Target, a TIR domain-containing protein from Actinomycetes: EPYNSGWKDKVRTRIRRSDGVIVLVSKNSLTSDGQQWEVQCAREEDKPIQGIWAYRDDRTTLPGVSTVAWNDANIAGFIDSL

Starting antibody Fv, with VH and VL each numbered sequentially: VH: QVQLQESGPGLVKPSETLSLTCTVSGGSIKYINGVFGWIRQPPGKGLEWIGSIYPNGNTYYNPSLKSRVTISVDTSKNQFSLKMNSMTAADTAVYYCARPWGGAPTDEEYWLNVDFAYWGQGTLVTVSS VL: QSALTQPPSVSGAPGQRVAISCTGSSANIGDDNYVHWYQQLPRTAPKLLIYGNNIRPSGVPDRFSGSQSGTSASLVITGLQPEDEADYFCQSGDTSLKAIVFGTGTKVTVL

Predicted structure:
């Protein structure tokens, strides 16, 4: 079950160990408590965040998340910036 | 633990220049994607944004103060600074430095949307003869 | 210079709901600039309470919520507690001024 309090501690530890976070963004992101918490956690841990739009016809934005189209150049550009 | 600390004189004579420094601990400011800010608050009054600076030196100023304000950054010392010329009694205020969480976009539009997550304790600057 | 307009004060008894408005313009809140809220307890620095219109940082109680519509924003405190007695400020970017603006501030009094 994704909502027990232990999962948040595990995710924060993983984010703390990472060089950056990639987030798949859609209109469903606006109502996903788990994803919203992961984005907030990455921000609080000062980790670079790259949003990638999950669908071509959905250009939802999230506060504090720069989001780009899903393609090899954009993904490689973020990874190289790390 | 990220901490910000303002330092500088608490008393400034009219017409003189205020010089304040914000020292950041708990992480290098060079790698923070976001603008650092100076904000002031006259006693008993509201908050006024003075200006902001990226670690690369790009600055943005409150238009009403721009003619007499300079903000600078020294990433090797983990500091950013405020100079304000021609101080008057109306400039008496608590001066705060602040920074956002990192990881935010660094494009020119994002600085307008900065969310100041960490603040210094503030330093009172009194302008009096 | 320009400020977002807030009521000077609001009050409520413990357990009640209070709402604080933040009125802007088409140049700031109405130009898709996010609204942030800060709580300032007496003699302390502001603390980020809500960012991105409605997002609570870690450690902020869920009795605080934010919303934005048109050129205005609102901060709501439900289940008002004595420790909520503080000044509250909204913040937005202003695209026309190329400046960050704060609201005029609201003192919340717990009766």
């Amino acid at each position: 079950e994704p909502y027990n309090s232990g999962w948040k501690d595990k995710v924060r530890t993983r984010i703390r160990r990472s060089d950056g976070v990639i987030v798949l963004v859609s209109k469903n992101s606006l109502t996903s408590d788990g994803q919203q918490w992961e984005v907030q956690c990455a921000r609080e841990e000062d980790k670079p965040i790259q949003g990638i739009w999950a669908y071509r016809d959905d250009r939802t934005t999230l506060p504090g998340v720069s989001t780009v189209a899903w393609n090899d150049a954009n993904i490689a550009g973020f990874i190289d910036s790390l | 633990q990220v901490q910000l600390q303002e330092s500088g004189p608490g008393l400034v004579k009219p017409s003189e220049t205020l010089s304040l420094t914000c020292t950041v601990s708990g992480g290098s400011i060079k790698y923070i994607n976001g603008v650092f800010g100076w904000i002031r608050q006259p006693p008993g009054k509201g908050l006024e944004w003075i200006g902001s600076i990226y670690p690369n030196g790009n600055t943005y100023y409150n238009p009403s103060l721009k003619s007499r304000v300079t903000i600078s950054v020294d990433t090797s010392k983990n500091q950013f600074s405020l100079k304000m010329n021609s101080m008057t009694a109306a400039d008496t205020a608590v001066y705060y430095c602040a920074r956002p969480w990192g990881g935010a976009p660094t494009d020119e539009e994002y600085w307008l949307n900065v969310d100041f997550a960490y603040w210094g304790q503030g330093t009172l600057v009194t302008v009096s003869s | 210079q320009s400020a977002l307009t807030q009521p000077p004060s609001v009050s409520g008894a413990p357990g009640q709901r209070v709402a604080i408005s933040c009125t802007g313009s088409s140049a700031n809140i109405g130009d898709d600039n996010y609204v942030h809220w800060y709580q300032q307890l007496p003699r302390t620095a502001p603390k980020l309470l809500i960012y991105g219109n409605n997002i609570r940082p870690s450690g902020v109680p869920d009795r605080f919520s934010g919303s934005q519509s048109g050129t205005s924003a609102s901060l709501v405190i439900t289940g008002l507690q004595p420790e909520d007695e503080a000044d509250y400020f909204c913040q937005s970017g202003d695209t026309s001024l190329k400046a960050i603006v704060f609201g005029t501030g609201t003192k919340v009094t717990v009766l």

All structures and outcomes here are computed predictions, plausible but unverified by experiment.

## Trial 1

Is the VH D115T + VL P57V variant predicted to hold onto the target as well as the starting design?

No, far less well. VH D115 forms a salt bridge with target R43, while VL P57 only grazes target Q40 and E44. The variant has no reliable pose. Losing the charge pair is a plausible cause, though the valine may contribute.

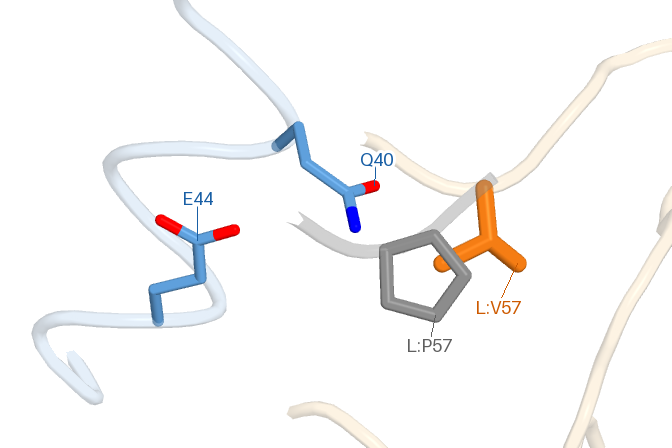
VL P57V beside target Q40 and E44, with the old side chain gray, the new one orange and target residues blue. Only one of the repeated predictions is pictured each time, with dashes for its possible hydrogen bonds; the description keeps to bonds found in a majority of the models.

## Trial 2

Is VH N113E predicted to bind better, worse or the same?

Worse. VH N113 has no lasting contact with the target, yet glutamate here leaves the pose uncertain. The contacts do not explain why.

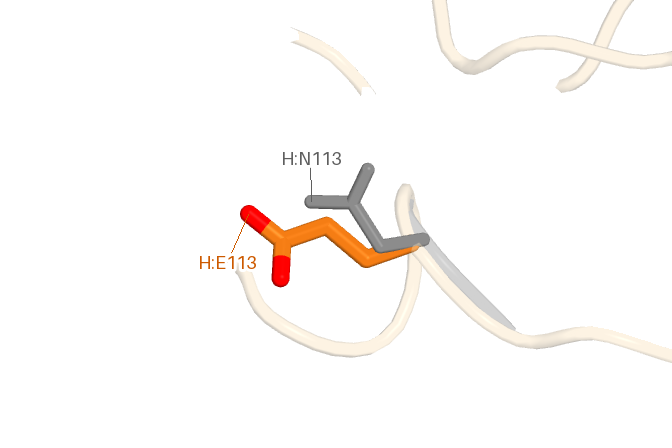
VH N113E, with no target residue close enough to draw.

## Trial 3

After VL Y51D + G52L, is the binder expected to attach better?

No, far less well. VL Y51, a framework residue, brushes target Q40 and R43, and VL G52 brushes target P63. No convincing pose remains. Either losing the ring or crowding the glycine's place could be responsible.

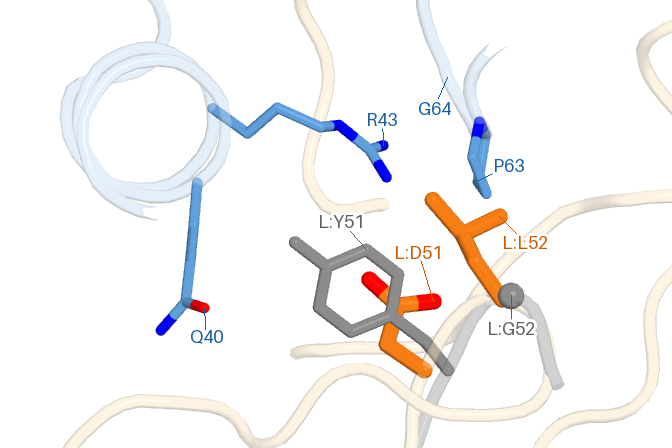
VL Y51D + G52L near target Q40, R43, P63 and G64.

## Trial 4

Does VH R99E affect predicted binding?

It seems to: binding weakens sharply. VH R99, in CDR-H3, forms a salt bridge with target D46. Glutamate would set one negative charge against another, which probably explains why the model finds no dependable pose.

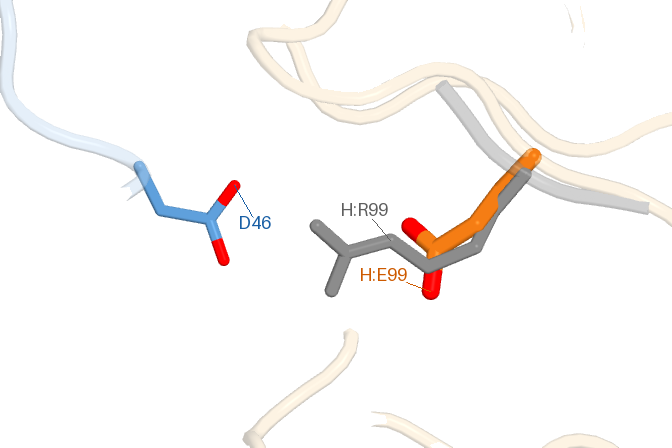
VH R99E near target D46.

## Trial 5

Does the modelled VH G103F + VL I55E variant keep its hold on the target?

No, it holds far less well. VH G103 lightly touches target D46 through I49, and VL I55 rests against target P63. The variant's placement is uncertain. Phenylalanine may not fit, and glutamate is a poor partner for a nonpolar proline ring, but the two effects cannot be separated.

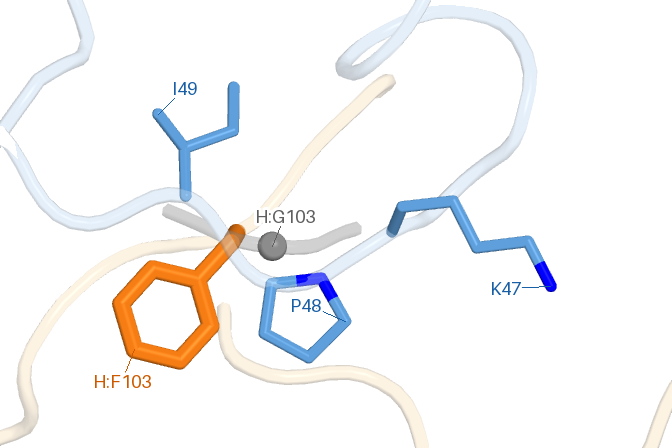
VH G103F near target K47, P48 and I49.

## Trial 6

Does VH W101A + G102A make predicted binding better, worse or the same?

Worse. VH W101 lies against target R43 and E44, and the backbone of VH G102 hydrogen-bonds to target D46. The alanines remove a broad ring and restrict a flexible backbone. Either might account for the lack of a reliable pose.

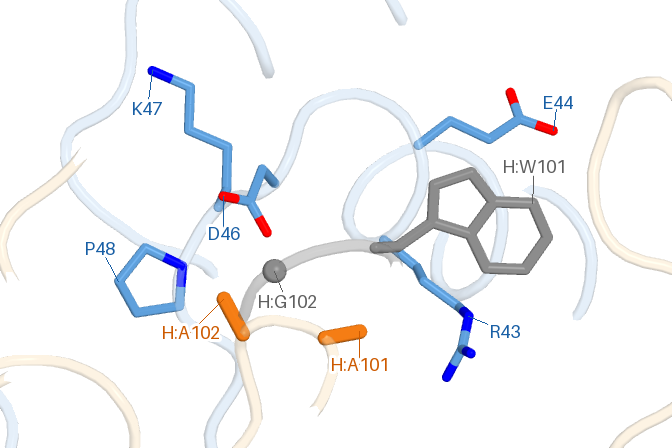
VH W101A + G102A near target R43, E44 and D46.

## Trial 7

With VH D115L + VL S58G, is the binder predicted to attach better?

No, much less well, and no clear pose emerges. Leucine cannot keep the VH D115 salt bridge to target R43. Glycine lacks the hydroxyl with which VL S58 hydrogen-bonds to target Q40 and E44. Both trials that replace VH D115 fare badly, though neither isolates it.

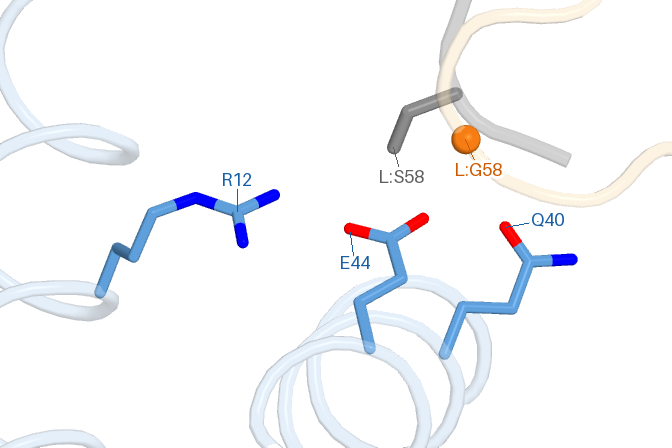
VL S58G near target R12, Q40 and E44.

## Trial 8

Does VH G103H + VL Y34N alter modelled binding?

It appears to: binding weakens greatly, with no trustworthy pose. Histidine again adds bulk beside target D46 through I49, while asparagine removes the VL Y34 ring that lies against target P63. Either could do the harm.

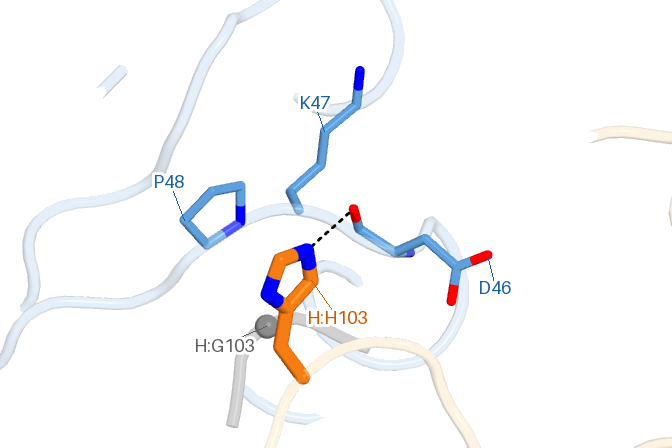
VH G103H near target D46, K47 and P48.

## Trial 9

Is the VH P105G variant expected to hold on as well as before?

Yes, and even better. VH P105 sits against target S66, whereas glycine only skims G64 and S66. However, VH Y110 now settles on target G64, and VL Y34 gains a hydrogen bond to the backbone of target T61. Removing the rigid proline may let CDR-H3 fit more comfortably. The substitution enters the working design.

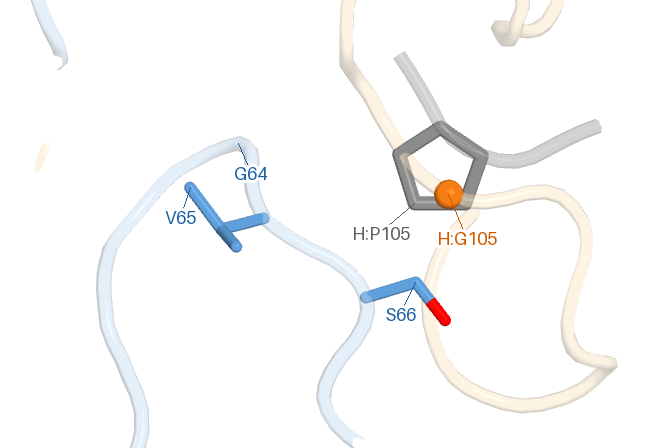
VH P105G near target G64, V65 and S66.

## Trial 10

Is VH A104S + D107H predicted to be better, worse or the same as the working design?

About the same. At VH 104, faint contacts shift from target R43 and G64 to I49 and G64 through S66. At VH 107, histidine brushes target V68 as well as S66. VH Y110 gains contact with target S66, but neither substitution is kept.

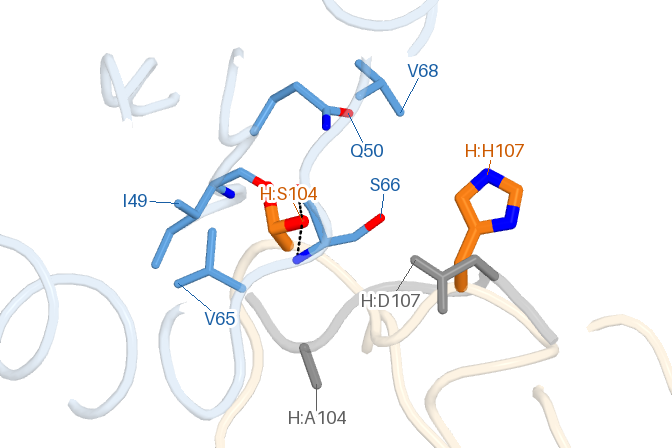
VH A104S + D107H near target I49, V65, S66 and V68.

## Trial 11

After VH Y110I + VL R56K, does the modelled binder attach better?

Yes, it attaches better. Where tyrosine leans on target G64, isoleucine covers G64, V65 and S66. VL K56 keeps arginine's hydrogen bond to target Q40, which uses the binder's backbone. The compact, branched isoleucine may suit this stretch, though its effect is not isolated. Both substitutions are carried forward.

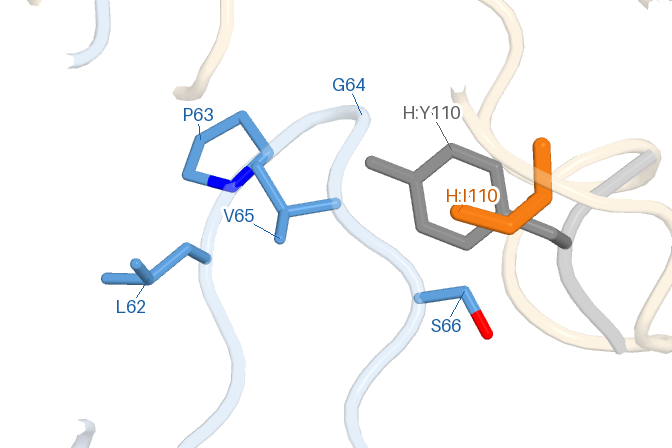
VH Y110I near target L62 through S66.

## Trial 12

Does VH G34A + T106E affect predicted binding?

It seems to: binding improves. Neither VH 34 in CDR-H1 nor VH 106 in CDR-H3 touches the target consistently, before or after, so the contacts offer no explanation. Both substitutions join the working design.

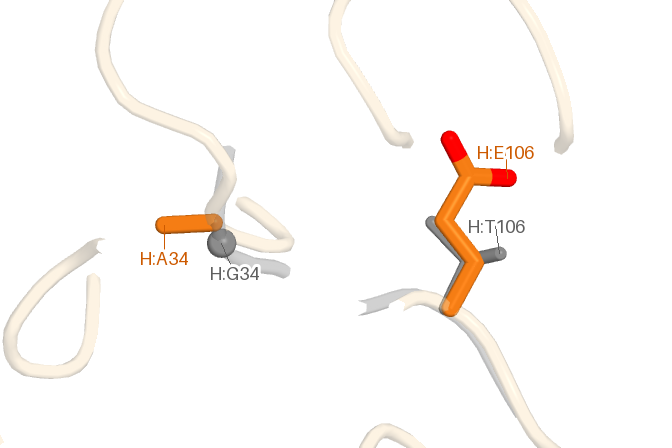
VH G34A + T106E, with no target residue close enough to draw.

## Trial 13

Is the VH R99K variant predicted to hold on as well as the working design?

No, less well. Lysine keeps the salt bridge to target D46, and new hydrogen bonds join VH G102 to target R43 and VH Y118 to target D46. But VH G103 loses its backbone hydrogen bond to target I49. Arginine's shape apparently matters as well as its charge, so it stays.

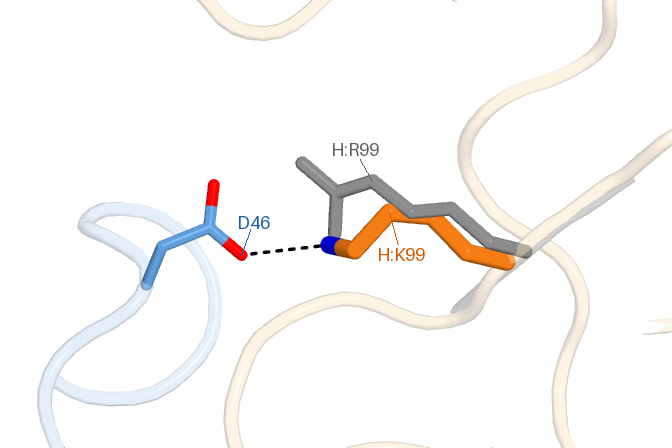
VH R99K near target D46.

## Trial 14

Is expected binding better, worse or the same with VH G102L?

Far worse. VH G102 hydrogen-bonds to target D46 through its backbone, and with leucine the model cannot place the binder confidently. This close approach probably leaves little room for a side chain, which also fits trial 6.

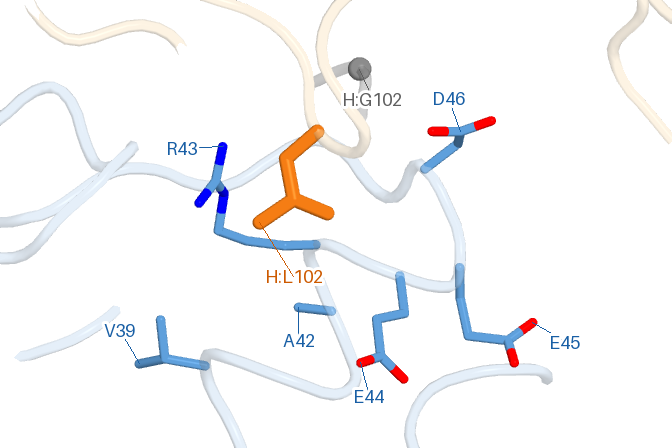
VH G102L near target V39 and A42 through D46.

## Trial 15

After VH I110W + VL N33Y, is the binder predicted to attach better?

No, far less well. Tryptophan keeps only target G64 of isoleucine's three partners, and VL 33 makes no stable contact either way. Hydrogen bonds disappear from VH G103 to target I49, VH D107 to target S66, and VH E109 to target T61. The large ring may displace CDR-H3, though the VL substitution could share the blame.

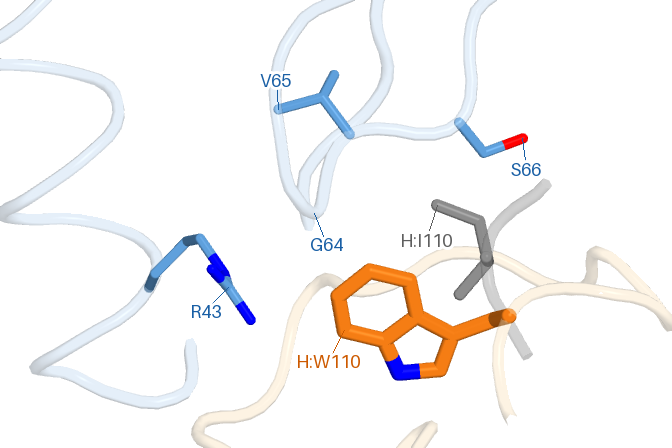
VH I110W near target R43, G64, V65 and S66.

## What the predictions favor

The best design, from trial 12, carries VH G34A + P105G + T106E + Y110I and VL R56K: VH: QVQLQESGPGLVKPSETLSLTCTVSGGSIKYINAVFGWIRQPPGKGLEWIGSIYPNGNTYYNPSLKSRVTISVDTSKNQFSLKMNSMTAADTAVYYCARPWGGAGEDEEIWLNVDFAYWGQGTLVTVSS VL: QSALTQPPSVSGAPGQRVAISCTGSSANIGDDNYVHWYQQLPRTAPKLLIYGNNIKPSGVPDRFSGSQSGTSASLVITGLQPEDEADYFCQSGDTSLKAIVFGTGTKVTVL

Its interface is modelled with confidence, and it is predicted to bind far better than the starting design.

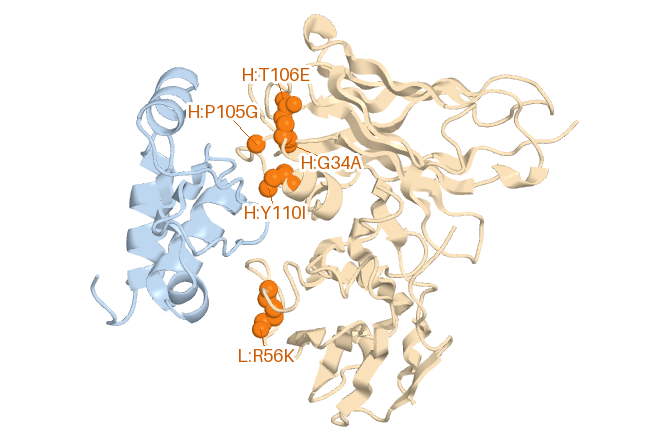
The final complex, with the target pale blue, the binder pale orange and substituted side chains as orange spheres.

The predictions favor opposite charges facing two target residues: arginine at VH 99 for D46 and aspartate at VH 115 for R43. VH W101 covers target R43 and E44, while glycines at VH 102 and 103 bring the backbone close enough to bond with target D46 and I49.

Along the target's T61 to S66 loop, the favored design sets VL Y34, Y51 and I55 against P63, places the compact VH I110 over G64 through S66, and has glycine at VH 105. Polar groups complete the interface: VH E109 and VL Y34 bond to target T61, VH D107 to S66, VL S58 to R12 and E44, and the VL K56 backbone to Q40.

The clearest substitutions to avoid are glutamate or lysine at VH 99, leucine at VH 102 and glutamate at VH 113. Paired substitutions also caution against uncharged residues at VH 115, rings at VH 103, tryptophan at VH 110, and losing the nonpolar cover over target P63.